Mutations in a Minibinder Against a Clover RNase H Domain Protein

The target is an RNase H type-1 domain-containing protein from Trifolium (clover), and the sequence shown may be just one domain of it. The binding site combines an exposed strand with neighbouring helices and loops.

Target sequence: MLVFWPRPSEDQVALNVDGSSYGNHGPAGYGGLIRNRQGLWISGFSGHINHADSLEAELLAIMHGLMLVWDYGYPNVSCISDCKNALRLIDLEPIFQPPKYIAIINAIQELISRDWNVSFVHTYREANQCADFMAKLGTKSMNNCFEIFTDIFLEPPTDLTSLLESDAEGTGYSRTNWTKARFCLGSCF

Starting binder, 66 residues: MKIRLAVTAGTPPDLVRRAFEEDPEERDRFRDIVASRPASDDEVDKVRLHYAQHLILRRRAREARR

Co-folded model of the target and the binder:
Amino acid sequence: MLVFWPRPSEDQVALNVDGSSYGNHGPAGYGGLIRNRQGLWISGFSGHINHADSLEAELLAIMHGLMLVWDYGYPNVSCISDCKNALRLIDLEPIFQPPKYIAIINAIQELISRDWNVSFVHTYREANQCADFMAKLGTKSMNNCFEIFTDIFLEPPTDLTSLLESDAEGTGYSRTNWTKARFCLGSCF
Amino acid sequence: MKIRLAVTAGTPPDLVRRAFEEDPEERDRFRDIVASRPASDDEVDKVRLHYAQHLILRRRAREARR
């Protein structure tokens, strides 16, 4: 099965987010990026936290990503995550939400409630490689002097250029063989 | 170009306090988040730190764009 970067609609920006963790209490990272429909970079972020589980990292990526999009003033956002559990937690009735995540979810719910339109889209990890790259930058930090850090990227990291171009061109990724397939959609966006 | 904020172990309370003092609208939003549904103090403190960090980064990013 081929999977693709989910392009935003004409009036949306795409926010791709991802979290990364070494186990349940190890070093973790969160990251993401904002692109227009053409796949052009608007902004990105990468952050580190010394101790988090994977779901916590995914939720932090959503929170930081939405705050960043809000700062730019875009009225319509497609928030794209490869973590079904994170998206499910945000959508659950409050009484079913685990206590550990209530504070993060409350912050995300406040962001959703603002005067804008946020939609959530699940994608597969193979179509979320740019966000995975940003999250892993945070997780791989070797300097343990910091409890947390966050970087805001006004320009994309150089090493991300080929992945950004691949998504913008509409490249399909295989889920079974990790085989990269490429096609052009002509005048499609 | 990137803009970084890093926080060392033993989070400086003054940094967090100033971030919210300099942005009263966001301070009020965070207060409302905390009041909306109970969560443990430890989890609220983690989110407060991430929120404050974002406010500082936003200010730095706006200053860089002039």

All structures and outcomes here come from computation, and no affinity has been measured.

The binder's strand pairs with target residues 147–152, while its second and third helices and the loop between them cover the target's helical face. Each variant is compared with the parent, the best design up to that point. Mutations are always in the binder.

Variant 1. Lys2→Glu, Leu5→Glu, Arg37→Glu and Arg58→Glu are made together. Lys2 and Arg58 form salt bridges with target Asp151 and Asp71, Leu5 pairs with the target strand, and Arg37 hydrogen-bonds to target Pro94, Gln97 and Asn106. The modelled interface deteriorates. Strand pairing survives, but both salt bridges and the hydrogen bonds at position 37 disappear. Glu58 now faces a like charge, which probably adds to the cost.

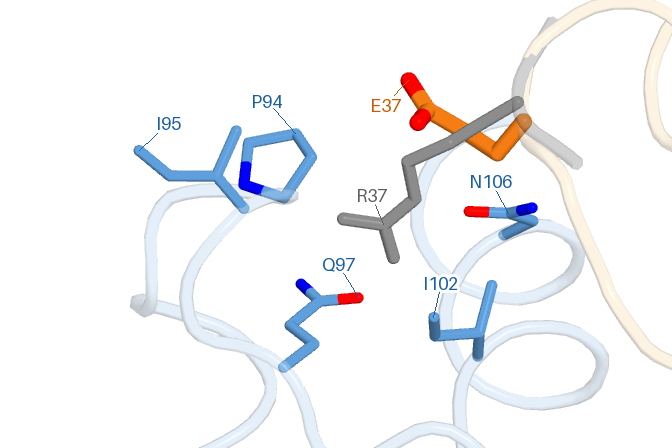
Arg37→Glu near target Pro94, Gln97 and Asn106, with the old side chain gray, the new one orange and target residues blue. These views use one predicted model apiece and draw its polar contacts as dashes; the text counts only contacts that most of the models share.

Variant 2. The mutations are Lys2→Glu, Thr8→Val, Glu26→Lys and Leu57→Ile. The original residues touch target Asp151, Phe146, Arg114 and Thr150/Ile152, respectively. The modelled interface deteriorates sharply, and the binder can no longer be placed reliably. Reversing the charges of two salt-bridge partners is a plausible cause, though there are no dependable contacts to inspect.

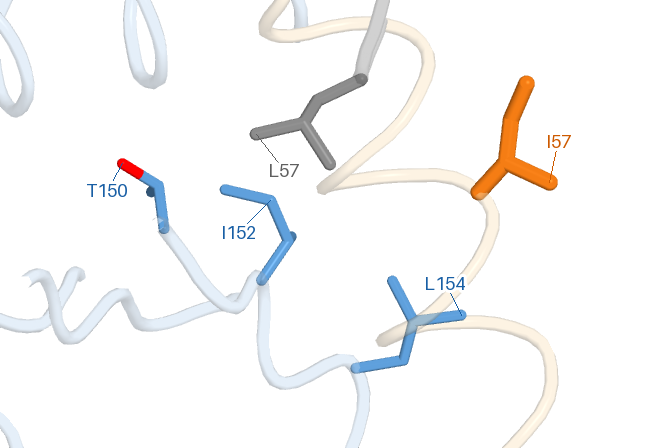
Leu57→Ile, laid onto the parent's pose, beside target Thr150, Ile152 and Leu154.

Variant 3. Val7→Ala shortens a side chain resting on target Ile148, and Arg29→Met replaces the salt-bridge partner of target Glu110. A large deterioration of the modelled interface follows. Ala7 keeps its backbone bonds but no longer reaches Ile148. Met29 still packs but cannot pair charges, and the nearby bridge from binder Glu26 to target Arg114 also goes. Either mutation could be responsible.

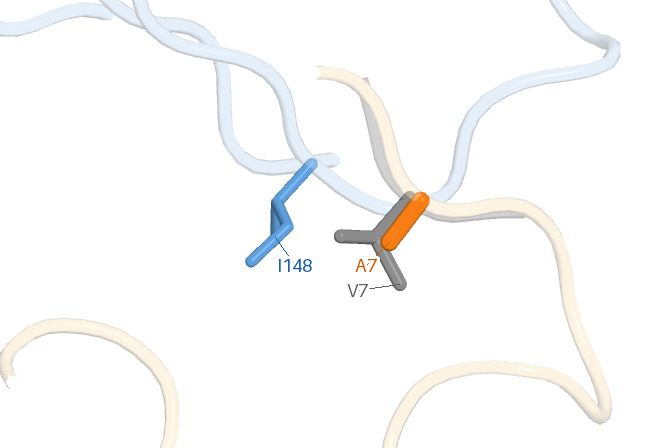
Val7→Ala beside target Ile148.

Variant 4. This variant combines Arg4→Pro, Arg37→Lys, Gln53→Asn and Arg65→Met. Arg4 bridges to target Asp151, Arg37 bonds to target Pro94, Gln97 and Asn106, Gln53 bonds to target Thr150, and Arg65 grazes target Tyr72. The modelled interface is essentially unchanged, so the parent stays. Lys37 and Asn53 preserve much of the hydrogen bonding, and Met65 meets target Leu154. The salt bridge at position 4 appears dispensable in this combination.

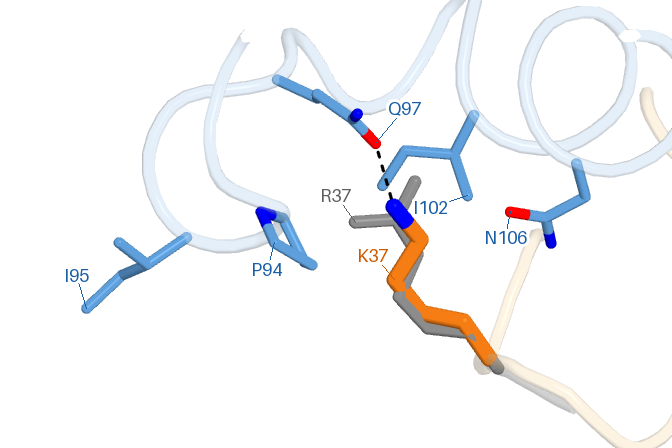
Arg37→Lys among target Pro94, Gln97 and Asn106.

Variant 5. Arg4→Tyr alters the contact with target Phe149 and Asp151, while Glu26→Arg alters the partner of target Arg114. Here the modelled interface deteriorates severely, leaving no trustworthy binding pose. Since position 4 has tolerated proline, suspicion falls on a second positive charge at position 26 facing Arg114, although the bulky tyrosine may contribute.

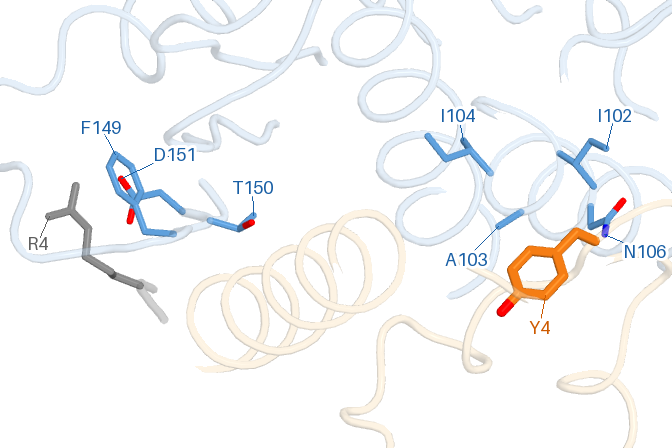
Arg4→Tyr, laid onto the parent's pose, with target Phe149, Thr150 and Asp151.

Variant 6. Leu5→Val changes a residue whose backbone bonds to target Thr150, and Ala9→Pro changes one that brushes target Cys145 and Glu147. The modelled interface improves, and this variant becomes the parent. The contacts remain much the same and do not explain the gain. Valine favors strands and proline restricts the backbone, so the pair may steady the binder's shape.

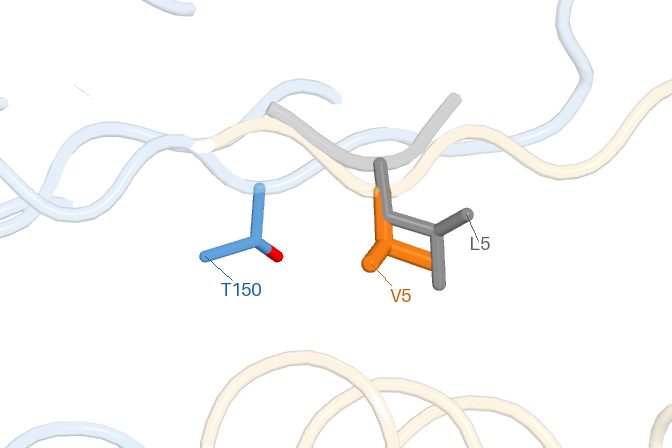
Leu5→Val beside target Thr150.

Variant 7. Thr8→Ser, Pro12→Val, Gln53→Asn and Ala61→Leu come next. Thr8 rests on target Phe146 and Gln53 on target residues 148–150, whereas Pro12 and Ala61 make no lasting contact. The result is an improved modelled interface, and all four mutations pass into the new parent. Ser8 hydrogen-bonds to the backbone of target Cys145, Val12 grazes target Glu147, Asn53 keeps the bond to target Thr150, and Leu61 reaches target Tyr72. The added bond and packing may both help, but neither is tested alone.

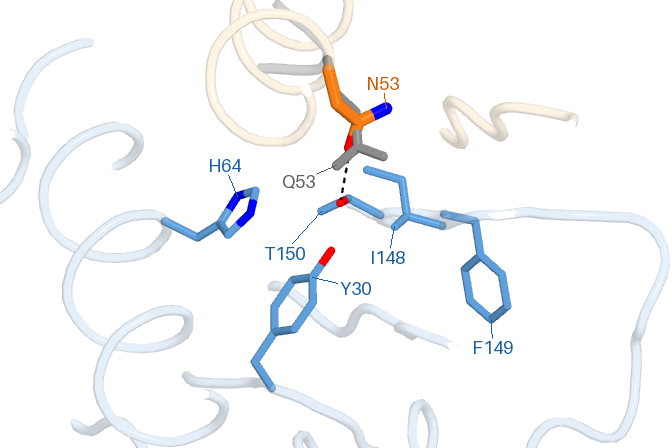
Gln53→Asn near target Ile148, Phe149 and Thr150.

Variant 8. Ala6→Thr and Leu57→Asn affect residues lying against target Phe146/Phe149 and Thr150/Ile152, respectively. The modelled interface deteriorates greatly. Thr6 loses Phe149, while Asn57 still touches Ile152 and bonds to the backbone of Thr150. That bond is probably a poor exchange for leucine's nonpolar surface.

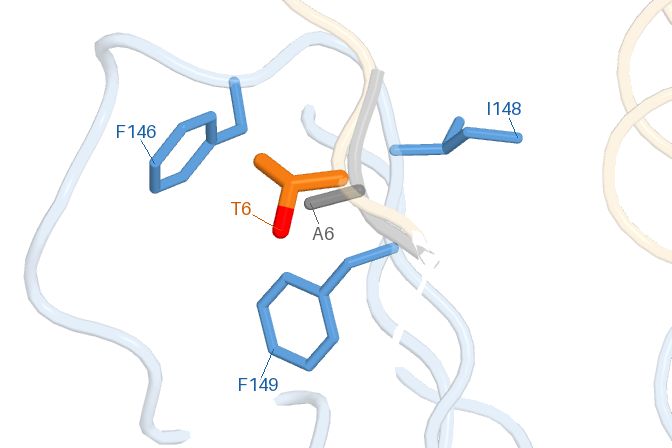
Ala6→Thr beside target Phe146, Ile148 and Phe149.

Variant 9. Ala6→Thr, beside the same target phenylalanines, is now paired with Val47→Leu, where valine contacts target Ala103 and Ile104. This pairing makes the modelled interface deteriorate. Thr6 keeps both rings this time, while Leu47 trades Ile104 for target Met63 and Ala107. Binder His50 and Tyr51 lose hydrogen bonds to target Tyr30 and Arg114, suggesting that extra bulk shifts the third helix.

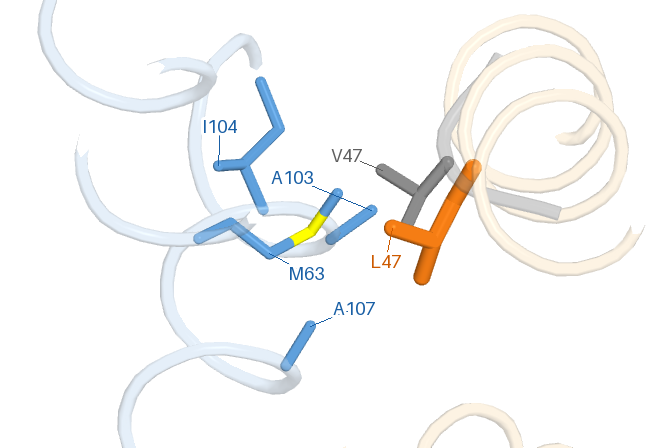
Val47→Leu among target Met63, Ala103, Ile104 and Ala107.

Variant 10. Glu43→Ala removes a side chain touching target Lys100 and lying near the like-charged target Glu56. It accompanies Leu57→Asn, at the contact with target Thr150 and Ile152. Again the modelled interface deteriorates, though less than in variant 8. Ala43 makes little contact, and Asn57 repeats its backbone bond. The recurrence points tentatively to the loss of leucine.

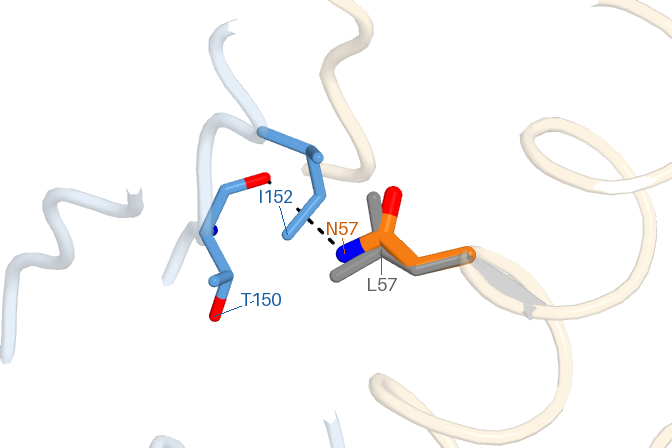
Leu57→Asn beside target Thr150 and Ile152.

Variant 11. Ile33→Val trims a residue against target Asn106, Ala107 and Glu110. Tyr51→Arg replaces one that packs against target Met67 and bonds to target Arg114. The modelled interface holds about level, and the parent is retained. Val33 keeps the same neighbours. Arg51 bridges to target Glu110 and bonds to the backbone of Ala107, but leaves Met67 and sits near the positive Arg114, so gains and losses may cancel.

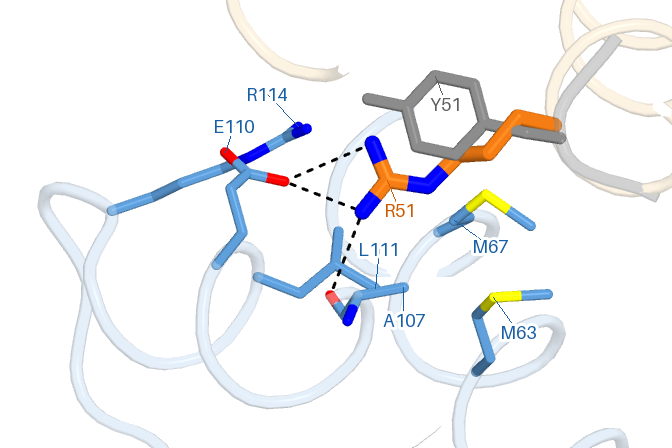
Tyr51→Arg among target Met67, Ala107, Glu110 and Arg114.

Variant 12. Glu43→Ala, next to target Lys100 and Glu56, returns with His54→Leu. His54 contacts target Met67 and Leu68 and bonds to target Asp71. There is no appreciable change in the modelled interface, and neither mutation is kept. Leu54 settles against target Met63, His64 and Met67, perhaps replacing the hydrogen bond with packing. The tolerance of Ala43 here strengthens the case against Asn57 in variant 10.

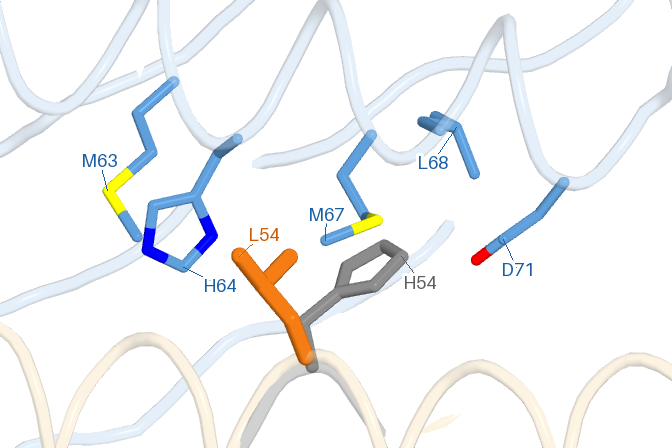
His54→Leu among target Met63, His64, Met67, Leu68 and Asp71.

Variant 13. The mutations are Met1→Leu, Ser8→Pro, Arg37→Lys and Leu57→Gly. Met1 and Ser8 bond to the backbone of target Leu154 and Cys145, Arg37 bonds to target Gln97 and Asn106, and Leu57 covers target Thr150 and Ile152. With these, the modelled interface deteriorates. Leu1 keeps its backbone bond, but Pro8 loses Cys145, Lys37 loses Gln97, and Gly57 scarcely reaches Ile152. As lysine was tolerated earlier, positions 8 and 57 are the likelier causes.

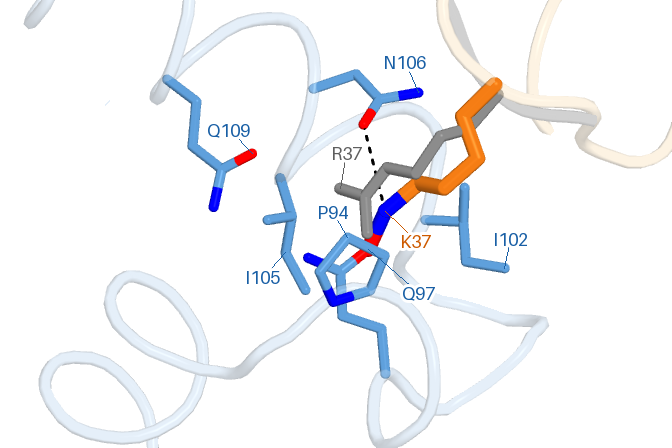
Arg37→Lys near target Gln97, Ile102 and Asn106.

Variant 14. Arg4→Glu, Ile33→Leu, Arg37→Met and Ala64→Ile are combined. The parent residues meet target Asp151, Asn106/Ala107/Glu110, Gln97/Asn106 and, faintly, Leu154, respectively. Deterioration of the modelled interface results. Ile64 gains packing, but Glu4 confronts the negative Asp151, Leu33 loses Glu110, and Met37 forms no hydrogen bonds. Repulsion and lost polar contacts probably outweigh the gain.

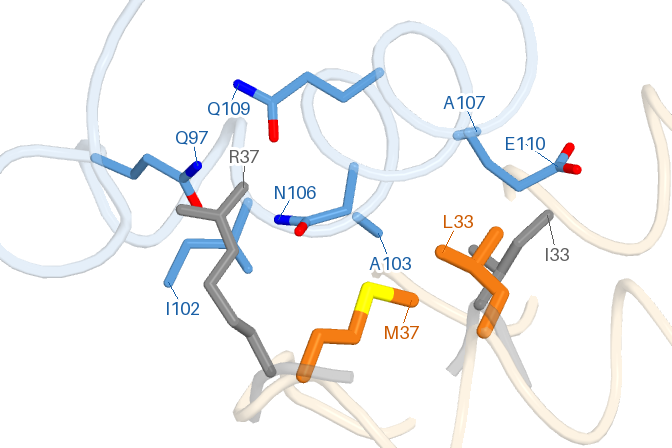
Arg37→Met and Ile33→Leu near target Ile102, Asn106, Ala107 and Glu110.

Variant 15. This set comprises Ser8→Thr, Ile33→Ala, Arg37→Leu and His54→Ile. Ser8 bonds to target Cys145, Ile33 lies along the target helix at Asn106–Glu110, Arg37 bonds to target Gln97 and Asn106, and His54 bonds to target Asp71. The modelled interface deteriorates. All those hydrogen bonds vanish, and Ala33 touches only Glu110. A new bridge from binder Arg62 to target Asp71 apparently cannot compensate.

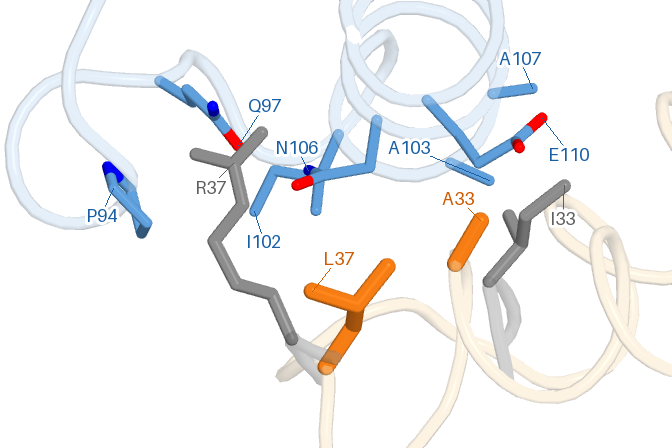
Arg37→Leu and Ile33→Ala near target Ile102, Asn106, Ala107 and Glu110.

Variant 16. Met1→Ile, Arg37→Gln, Asn53→Tyr and Arg58→Lys alter residues that engage target Leu154/Glu155, Gln97/Asn106, Thr150 and Asp71, respectively. The modelled interface deteriorates steeply. Ile1 loses Glu155, Gln37 loses Asn106, Tyr53 loses the Thr150 bond, and Lys58 forms no salt bridge. Binder Val7 also loses its bond to target Glu147 and its packing against target Ile148, hinting that the large tyrosine disturbs strand pairing.

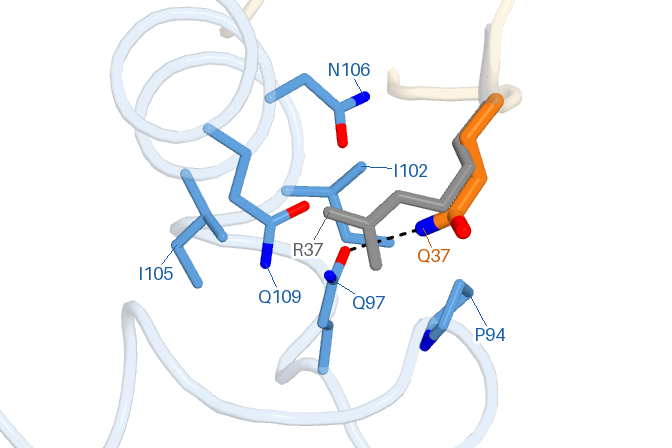
Arg37→Gln near target Pro94, Gln97, Ile102 and Asn106.

The best design overall is variant 7, which has a confidently predicted interface. It carries Leu5→Val, Thr8→Ser, Ala9→Pro, Pro12→Val, Gln53→Asn and Ala61→Leu.

Final binder: MKIRVAVSPGTVPDLVRRAFEEDPEERDRFRDIVASRPASDDEVDKVRLHYANHLILRRRLREARR

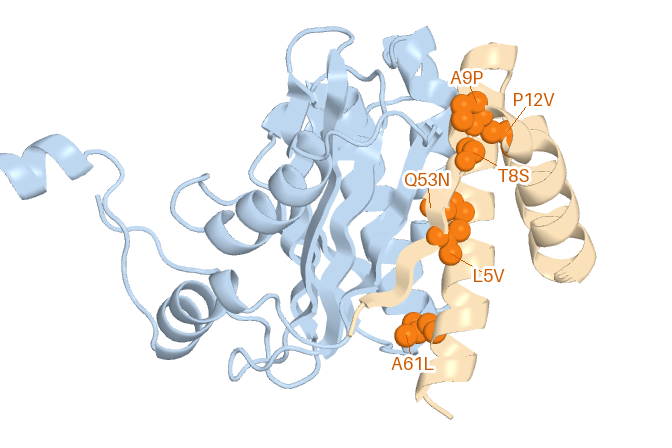
The final complex, with the target pale blue, the binder pale orange and side chains that differ from the start as orange spheres.

For this target, the predictions favor a binder strand paired along target residues 147–154, with small Ala6 beside target Phe146 and Phe149, and Val7 against target Ile148. Nonpolar Leu57 and Leu61 cover target Ile152 and Tyr72, and compact Val47 fits against target Ala103 and Ile104. The favored polar contacts join binder Ser8 to target Cys145, Asn53 or Gln53 to target Thr150, and arginine, or possibly lysine, at 37 to target Gln97 and Asn106. Binder Lys2, Glu26, Arg29 and Arg58 complement the charges of target Asp151, Arg114, Glu110 and Asp71. Binder positions 43, 51 and 54 appear more accommodating.

Because mutations come in groups, these assignments remain inferences. The predictions weigh against reversing salt-bridge charges, especially at binder position 26, making position 57 polar or tiny, placing acidic or nonpolar residues at 37, and adding bulk at 6, 47 or 53.